The target is a glutathione S-transferase family protein from Pseudomonadota: MLKIWGRITSSNVQKVLWCCAELGIEYERVDLGGPFGGNRDPEYLAMNPNGRVPTISDDGLILWESNTICRYLAATRQGERLYPGAPAARANVERWMDWQLSASGPPMASLLGMLVRARPAQRDQAAIEAARLQALSAWTILEEELADRPYLAGSELTLAEIALGTMVYRWHAFPIERPPLRNLKAWYERMRERPGFRTHIEIPIT

The starting binder is a nanobody (VHH): QVQLVESGGGLVQAGGSLRLSCAASGSIANIIILGWYRQAPGKQRELVAAIVNGKLIYYADSVKGRFTLSRDNAKNTVYLQMNSLKPEDTAVYYCNVIDDGQYWGQGTQVTVSS

Predicted complex (target, then binder):
């Protein structure tokens, strides 16, 4: 039985939960991190020295890093459609997963901190605008890439979408001005049609 | 490392025009975000206009149709053409660049008299 540690409100836990839904994986999930605490307990740190979520246990294998977890699950559960085996096709998916960590993630995390977690009196409007423009810069790259295909890696949903689903949901849910990006919006709406996305990604932001 | 120097501010009557310039000490061709913010007395600094990825131009609602953002990569200069100026446009205007970090100019005062 796959075991997953992490609160359902963590963007990185959400990646793993949506991945499991797309692969039909059954699992046990344990609340941990955020308001639940426990992520600094010695027993947890022995599994995940970062003290962050998610962490999984799969038949004795302990693994952390949500993108790595998703690749592992796809590779071991006959998920080649999500994570192709051929090196060129695989690299095409993987670059978007890496891009999520390096390009879209940081400004979206800043927006979460300032728009959701910070008290209104502590909000720095210029910093919010800078983060919004940085996020917009990232999304404009996707807008152009999506001009001629329905998903980032081609005709099928892959781990590229799994890695970015929470980010694009939050982009559309945050109380911010968004210039129209037709291809990005269409891509987001396609993901919303998937039951796993609705269950695990489209939840209240905290 | 990037230095930004604004110019073109001044006193103008309502309905008038001004063109702000921001000279950069280095190339602006590949800079991710170039733009202008303004800060009125007693208020927080607010975004006025920005060029994102060299292509997408964003304007605050309060200035749409009146202000035009442009750039000249050969001169490493960003411009803000401000038409149909209103007293509420009175502020210090700051040039802004976001790349590996965020950089600001010293600001240039724009005062619109009624």
């Amino acid at each position: 039985m796959l075991k997953i540690w992490g609160r359902i409100t963590s963007s990185n836990v959400q990646k793993v939960l949506w991945c499991c839904a797309e692969l039909g994986i059954e699992y046990e999930r344990v609340d941990l991190g955020g308001p639940f605490g426990g992520n600094r307990d010695p027993e947890y740190l022995a599994m995940n020295p970062n003290g962050r979520v998610p962490t999984i246990s799969d038949d004795g294998l302990i693994l952390w890093e949500s993108n790595t977890i998703c690749r592992y699950l796809a590779a071991t559960r006959q998920g080649e459609r999500l994570y192709p085996g051929a090196p060129a096709a695989r690299a095409n998916v993987e670059r978007w997963m890496d891009w999520q960590l390096s390009a879209s993630g940081p400004p979206m995390a800043s927006l979460l901190g300032m728009l959701v977690r910070a008290r209104p009196a502590q909000r720095d409007q210029a910093a919010i605008e800078a983060a919004r423009l940085q996020a917009l810069s990232a999304w404009t790259i996707l807008e152009e890439e999506l001009a001629d295909r329905p998903y980032l890696a081609g005709s099928e949903l892959t781990l590229a979408e799994i890695a970015l689903g929470t980010m694009v949901y939050r982009w559309h849910a945050f109380p911010i001005e968004r210039p129209p990006l037709r291809n990005l919006k269409a891509w987001y709406e396609r993901m919303r049609e998937r039951p796993g996305f609705r269950t695990h990604i489209e939840i209240p932001i905290t | 490392q990037v230095q930004l120097v604004e110019s073109g501010g001044g006193l103008v009557q309502a309905g008038g025009s001004l063109r702000l310039s921001c000279a950069a000490s280095g190339s602006i061709a590949n800079i991710i975000i170039l733009g202008w913010y303004r800060q009125a007395p007693g208020k927080q600094r607010e975004l006025v206009a920005a060029i994102v990825n060299g292509k997408l131009i964003y304007y605050a609602d309060s200035v749409k149709g009146r202000f035009t953002l442009s750039r000249d990569n050969a001169k490493n200069t960003v411009y803000l053409q401000m038409n149909s100026l209103k007293p509420e446009d009175t502020a210090v205007y700051y040039c802004n660049v976001i790349d590996d970090g965020q950089y600001w100019g010293q600001g240039t005062q724009v005062t619109v008299s009624s």

Residues are numbered sequentially along each chain, not by an antibody scheme. All structures and effects on binding described here are computed, not measured.

The site is a helical stretch of the target from Gln125 to Glu144, together with nearby loop residues, including Arg123, Glu177 and Pro179. The helix presents two hydrophobic side chains, Leu133 and Leu136, among polar and charged neighbors. The nanobody meets it with all three CDR loops and part of its framework. Binder residues Ile33, Leu47 and Ala50 gather around Leu133, while Val52 and Leu56 lie against Leu136. Toward the edges, the binder's Lys55 and Lys64 form salt bridges with the target's Glu144 and Glu177, respectively.

Each mutant is built on the best design so far, called the incumbent, and is judged against it. All mutations are in the binder.

## Mutant 1: V52Q/N53W

With V52Q/N53W, the predicted interaction is weakened. Both positions are in CDR2. In the incumbent, Val52 rests against the target's Leu136 and Ser137, and Asn53 hydrogen bonds to both the side chain and the backbone of Ser137. The mutant yields no reliable pose, so its contacts are unknown. Glutamine brings a polar group to a partly hydrophobic spot, and tryptophan cannot reproduce the compact amide of asparagine, so either could be responsible.

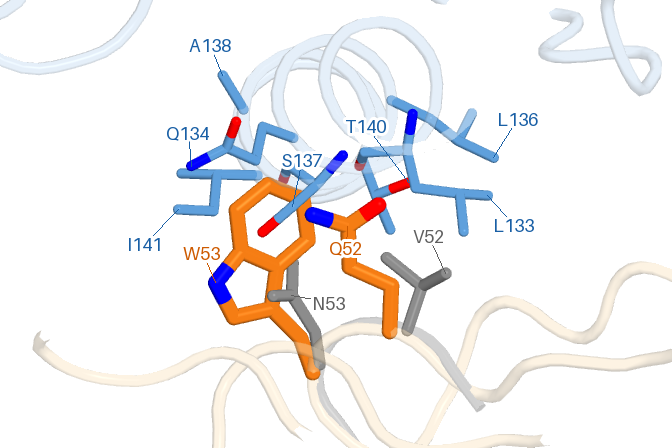
V52Q/N53W laid onto the incumbent's pose near the target's Leu136 and Ser137, with old side chains gray, new ones orange and target residues blue. Here and below, any dashes link polar atoms that lie close in one sampled model; only those that persist from model to model count as bonds in the text.

## Mutant 2: Y58F/D100G

Y58F/D100G has a higher predicted affinity than the incumbent. Tyr58, in CDR2, lies against the target's Arg132 and Glu177 and hydrogen bonds to both. Phe58 lacks the hydroxyl and settles instead against Leu133, Leu136 and Pro179. Position 100, in CDR3, makes no lasting contact as either aspartate or glycine.

Exchanging exposed hydrogen bonds, for which water competes, for nonpolar burial is a plausible source of the gain, although a contribution from D100G cannot be excluded. Both mutations are carried forward.

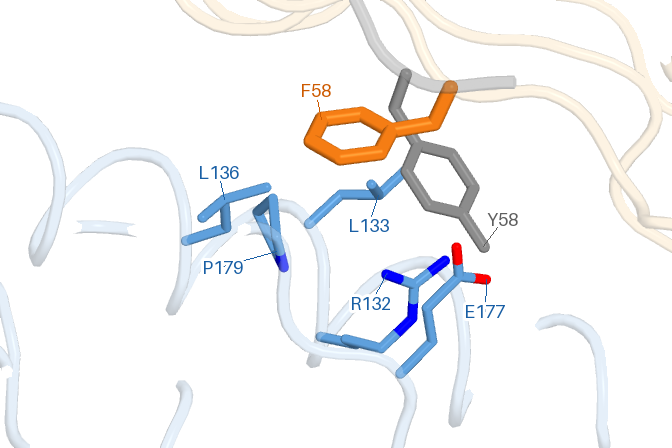
Y58F among the target's Arg132, Leu133, Leu136, Glu177 and Pro179.

## Mutant 3: N53G/L56V

With N53G/L56V, affinity for the target is expected to fall sharply. No dependable pose emerges. Glycine has no side chain to maintain the hydrogen bonds of Asn53 with the target's Ser137, and valine may be too short to reach Leu136 as Leu56 does. Both mutations trim CDR2 where it meets the helix, and their effects cannot be separated.

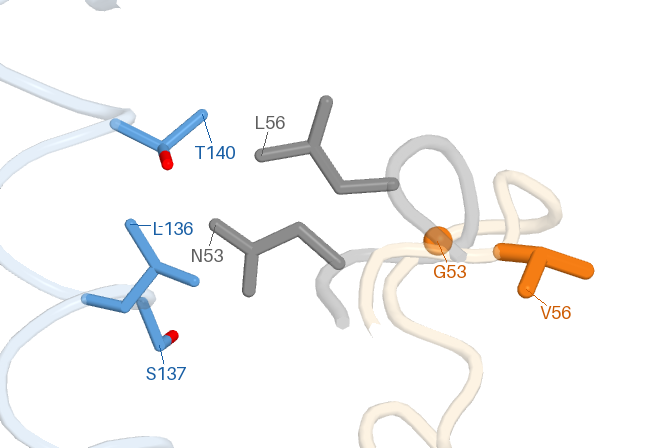
N53G/L56V laid onto the incumbent's pose beside the target's Leu136, Ser137 and Thr140.

## Mutant 4: I32Q/N53Y

The I32Q/N53Y mutant is predicted to associate far less readily than the incumbent. Ile32, in CDR1, only grazes the target's Ser137, whereas Asn53 is hydrogen bonded to it. The mutant cannot be placed with confidence. Tyrosine can form hydrogen bonds, but its hydroxyl lies much farther from the backbone than an asparagine amide does. That makes N53Y the likelier culprit, though I32Q is not cleared.

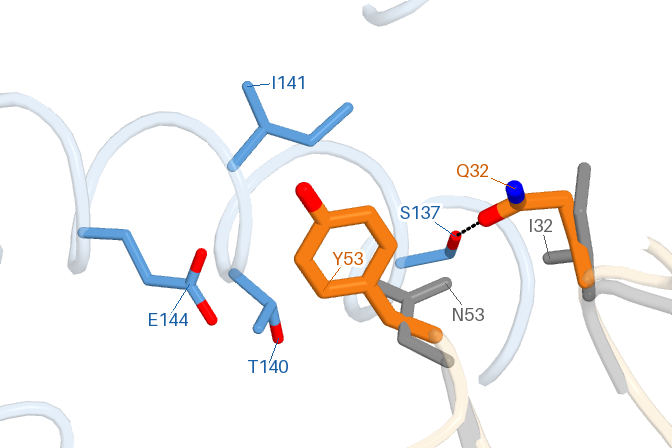
I32Q/N53Y near the target's Ser137, Thr140, Ile141 and Glu144.

## Mutant 5: I32P/G54Q

With I32P/G54Q in place, the binder is predicted to bind better. Pro32 brushes the target's Ser137 just as isoleucine does, and position 54 in CDR2 has no persistent contact before or after. The differences appear elsewhere: the binder's Ile33 now reaches Ser137, while its Gln44 and Ala50 regain close contact with Gln125 and Leu133.

The mutated residues' own contacts do not explain the gain. Proline and the loss of a glycine both restrict the backbone, so the loops may be better held in a binding shape. Both mutations are kept.

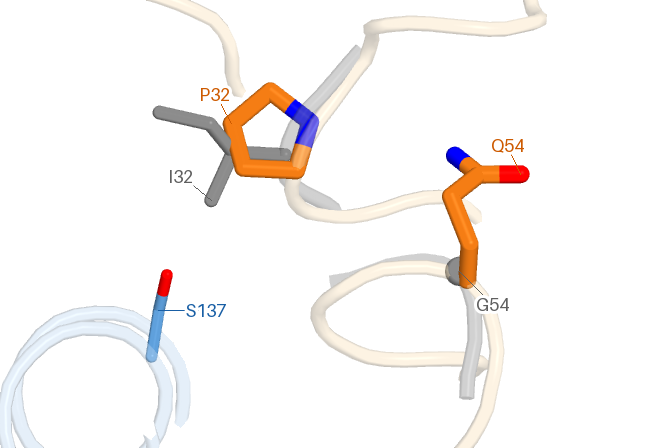
I32P/G54Q with the target's Ser137.

## Mutant 6: I33P/Y59N

The predicted effect of I33P/Y59N is a reduction in binding. Ile33, in CDR1, lies across the target's Leu133, Gln134 and Ser137, and Pro33 keeps none of these contacts. Position 59 in CDR2 stays out of steady contact with either side chain.

The pose also shifts. The binder's Leu34 moves onto Leu133 and Gln134, and its Tyr37 meets Ala130, but framework residue Gln44 loses its backbone hydrogen bonds to Arg123 and Gln125. The new contacts apparently do not make up for those lost.

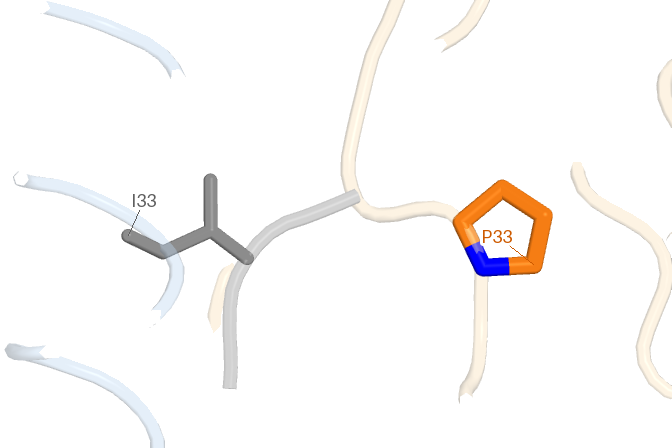
I33P, with the old binder laid onto the new pose and no target residue close enough to be drawn.

## Mutant 7: I33F

I33F severely undermines the modelled interaction, and no trustworthy pose remains. As a lone mutation, it shows that position 33 matters in its own right. Phenylalanine is hydrophobic like isoleucine, so the likely problem is shape: a broad, rigid ring may not fit against the target's Leu133, Gln134 and Ser137.

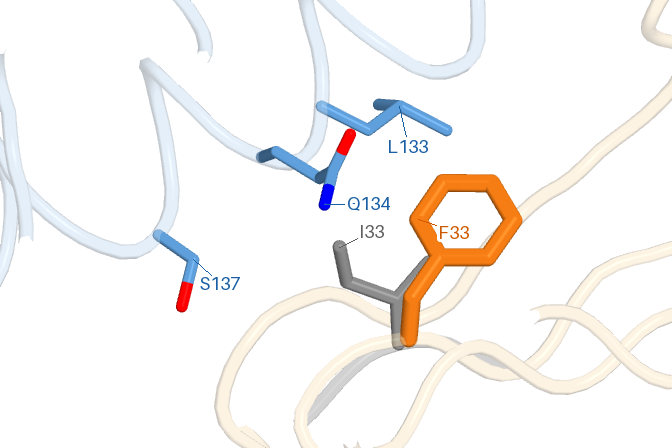
I33F laid onto the incumbent's pose at the target's Leu133, Gln134 and Ser137.

## Mutant 8: V52Y/F58M

For V52Y/F58M, predicted affinity is much lower than the incumbent's. Val52 nestles among the target's Leu133, Leu136 and Ser137, and Phe58 covers Leu136 and Pro179. The mutant has no well-defined pose. Methionine preserves the nonpolar character of position 58, whereas tyrosine adds considerable bulk at 52, so crowding there is a reasonable but unproven explanation.

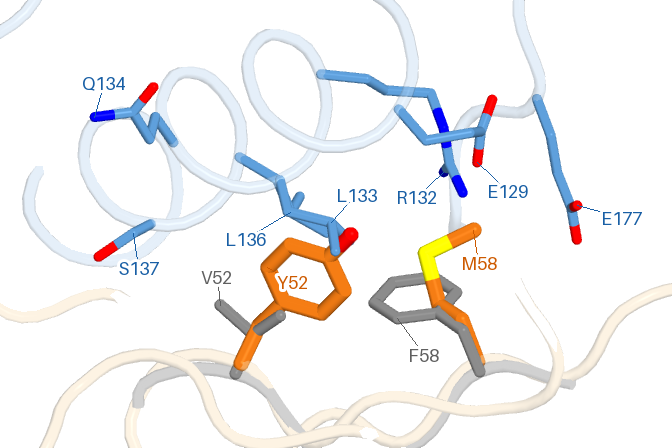
V52Y/F58M laid onto the incumbent's pose, with target residues including Arg132, Leu133, Leu136 and Ser137.

## Mutant 9: A50G/N53D

With A50G/N53D, affinity will probably drop steeply. Ala50, in CDR2, touches the target's Leu133 with its methyl group, which glycine lacks. Asn53 in this incumbent hydrogen bonds to Thr140 as well as Ser137. Aspartate has nearly the same shape, but it is charged and its side chain cannot donate a hydrogen bond. No credible pose is found, and either loss could account for the result.

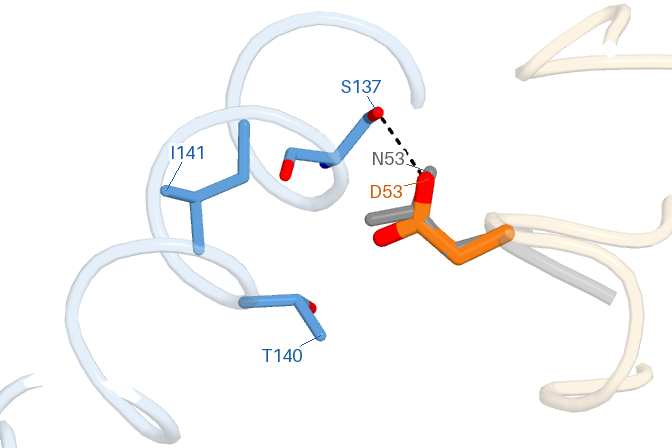
N53D beside the target's Ser137, Thr140 and Ile141.

## Mutant 10: F58H/Y59R

The F58H/Y59R mutant is predicted to associate about as readily as the incumbent. His58 leaves the target's Leu136 and Pro179 for Arg132 and Glu177, hydrogen bonding to the arginine much as the original tyrosine does. Arg59 makes glancing contact with Glu177, where Tyr59 has no steady partner.

Position 58 thus appears to have both a polar and a nonpolar surface within reach. The exchange comes out roughly even, perhaps with help from Arg59, and the incumbent stays.

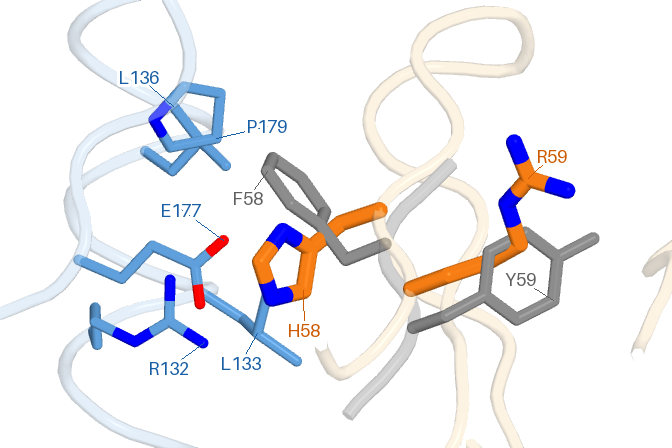
F58H/Y59R with the target's Arg132, Leu133, Leu136, Glu177 and Pro179.

## Mutant 11: I33V/V52N

With I33V/V52N in place, the binder is expected to bind far worse, and its pose is uncertain. In the incumbent, Ile33 and Val52 both contact the target's Leu133 and Ser137. Valine shortens the first by one carbon, and asparagine makes the second polar. Together they probably erode the nonpolar cover over the middle of the helix.

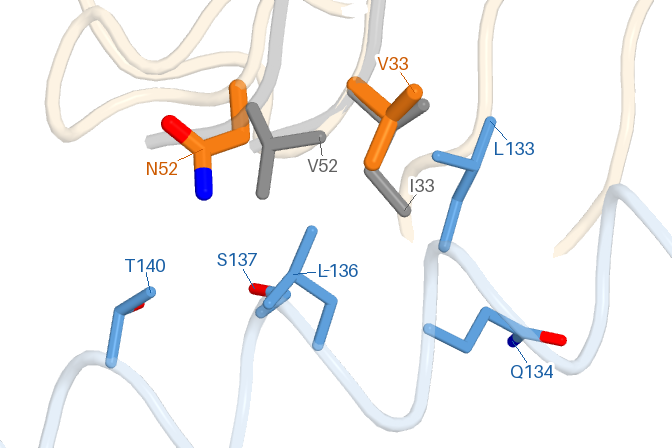
I33V/V52N laid onto the incumbent's pose near the target's Leu133, Gln134, Leu136 and Ser137.

## Mutant 12: V52F/N53W

The computed effect of V52F/N53W is a large reduction in binding, with no convincing pose. Two large aromatic side chains replace small residues that sit close to the helix. Phe52 may crowd the target's Leu133 and Leu136, while Trp53 is unlikely to preserve the hydrogen bonds to Ser137 and Thr140.

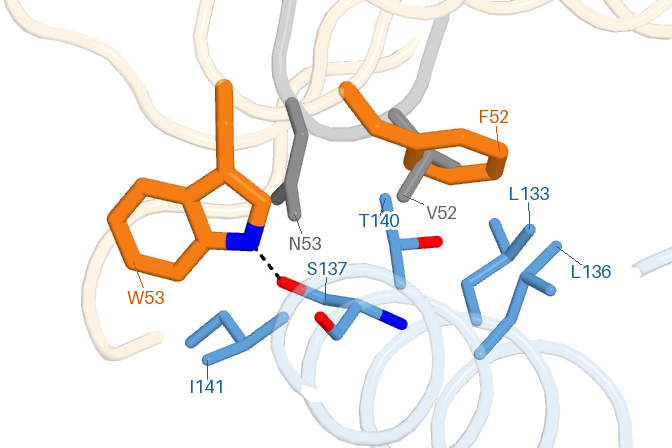
V52F/N53W with the target's Leu133, Leu136, Ser137, Thr140 and Ile141.

## Mutant 13: V52F

V52F alone greatly weakens the predicted interaction. The pose is again unresolved even though Asn53 is retained, so a ring at 52 is enough to do the damage. Valine's space among the target's Leu133, Leu136 and Ser137 appears to be tight. This also fits the result with V52Y/F58M.

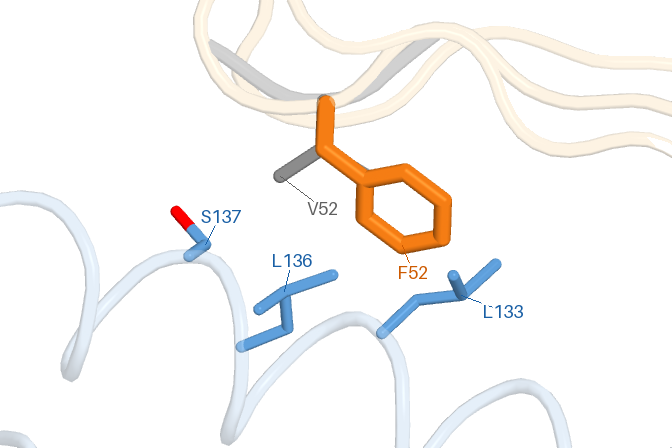
V52F laid onto the incumbent's pose at the target's Leu133, Leu136 and Ser137.

## Mutant 14: F58I

F58I gives a higher predicted affinity than the incumbent. Ile58 contacts the same target residues as Phe58, namely Leu136 and Pro179, so the partners alone do not explain the improvement. A smaller, branched side chain may fit this patch more snugly than a flat ring. The mutation is made alone, so the gain belongs to it, and it is carried forward.

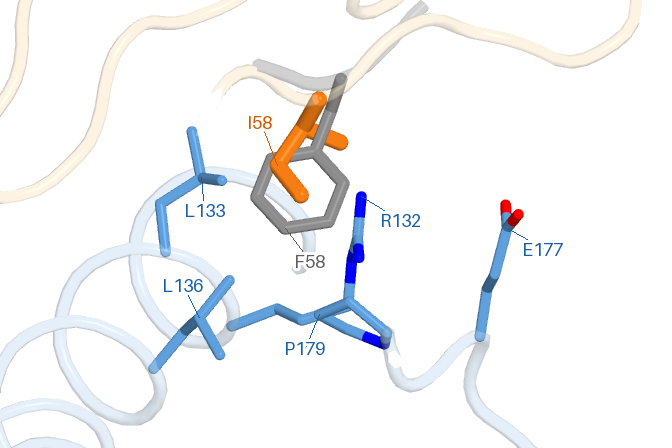
F58I among the target's Arg132, Leu133, Leu136, Glu177 and Pro179.

## Mutant 15: L56M

With L56M, affinity will probably stay about the same. Met56 keeps leucine's contact with the target's Leu136 and extends to Pro179. The added reach brings no clear benefit, perhaps because ordering a more flexible side chain has a cost. Leu56 is retained.

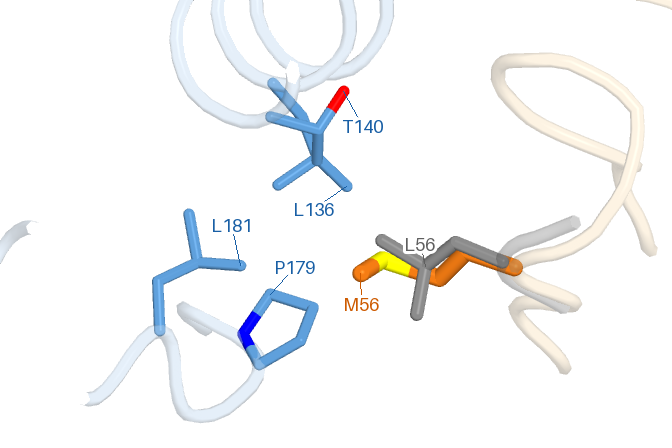
L56M near the target's Leu136, Thr140, Pro179 and Leu181.

## Mutant 16: I33V/I58D

The I33V/I58D mutant is predicted to associate much less readily than the incumbent. Val33 still touches the target's Leu133 but no longer reaches Gln134. Asp58 abandons Leu136 and Pro179 and forms a salt bridge with Arg132, which also places it near the like charge of Glu129.

Elsewhere, the binder's Leu56 gains contact with Pro179, but its Lys64 loses the salt bridge to Glu177, and its Tyr37 and Gln44 lose their snug fit against Glu129 and Gln125. The lesson is to read a new salt bridge together with its surroundings, although the loss cannot be assigned to I58D alone.

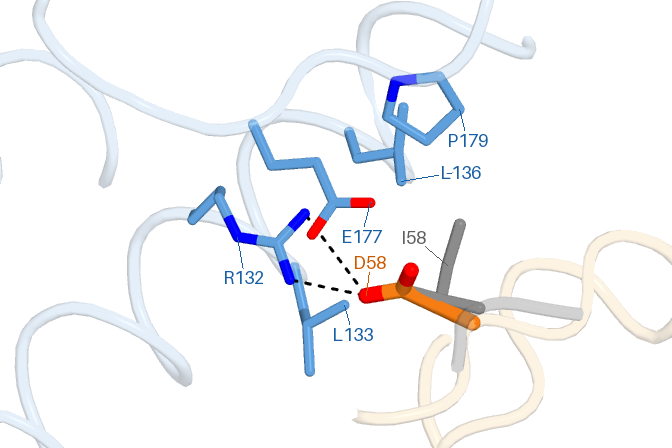
I58D with the target's Arg132, Leu133, Leu136, Glu177 and Pro179.

## Mutant 17: I33V/V52Q

With I33V/V52Q in place, the binder is predicted to bind far worse. Ile33 in the incumbent lies against the target's Leu133 and Gln134, and Val52 against Leu136 and Ser137. The mutant has no reliable pose. As with I33V/V52N, a shorter residue at 33 combined with a polar one at 52 probably spoils the central hydrophobic fit.

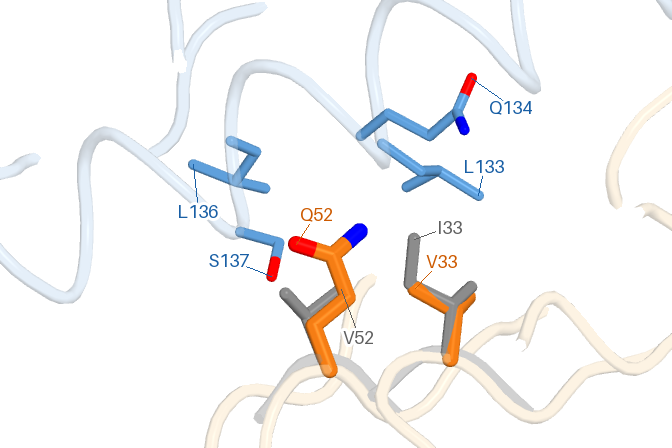
I33V/V52Q laid onto the incumbent's pose near the target's Leu133, Gln134, Leu136 and Ser137.

## The resulting design

The best design overall is mutant 14, which differs from the start by I32P/G54Q/Y58I/D100G. Its predicted binding is far better than the starting nanobody's, and its interface is modelled with confidence.

Its sequence is: QVQLVESGGGLVQAGGSLRLSCAASGSIANIPILGWYRQAPGKQRELVAAIVNQKLIIYADSVKGRFTLSRDNAKNTVYLQMNSLKPEDTAVYYCNVIDGGQYWGQGTQVTVSS

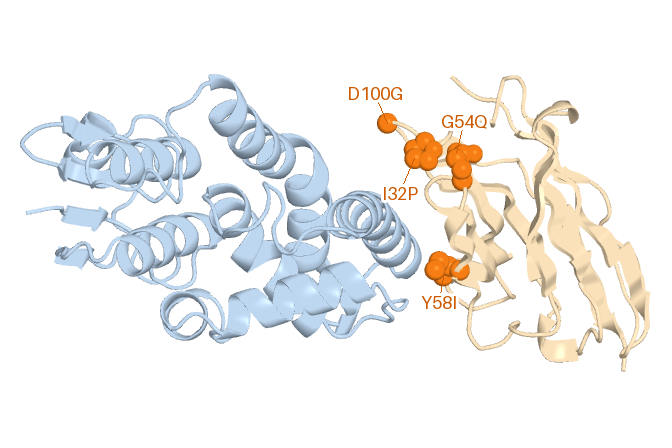
The whole final complex, with the target pale blue, the binder pale orange and the side chains that differ from the start as orange spheres.

## What this target wants from a binder

The predictions favor compact aliphatic side chains over the target's Leu133 and Leu136, with Ile33 and Val52 at the center and Leu47, Ala50 and Leu56 around them. Position 56 also accepts methionine. At 58, isoleucine against Leu136 and Pro179 does better than phenylalanine. They also favor keeping Asn53 for its hydrogen bonds to Ser137: every mutant that replaces it fares worse, though always alongside another mutation.

Around this core, the best model retains the binder's Gln44 on the backbone of Arg123 and Gln125, Tyr37 against Ala126 and Glu129, Ile98 against Ala130 and Gln134, and the salt bridges from Lys55 to Glu144 and Lys64 to Glu177. These binder positions are not tested by mutation. Pro32 with Gln54 is favored as a pair, possibly through loop shape, and Gly100 is supported only in company with Y58F.

The predictions argue most directly against phenylalanine at 33 or 52. On the weaker evidence of paired mutations, they also disfavor proline or valine at 33, tyrosine or polar amides at 52, glycine at 50, valine at 56 and a negative charge at 58.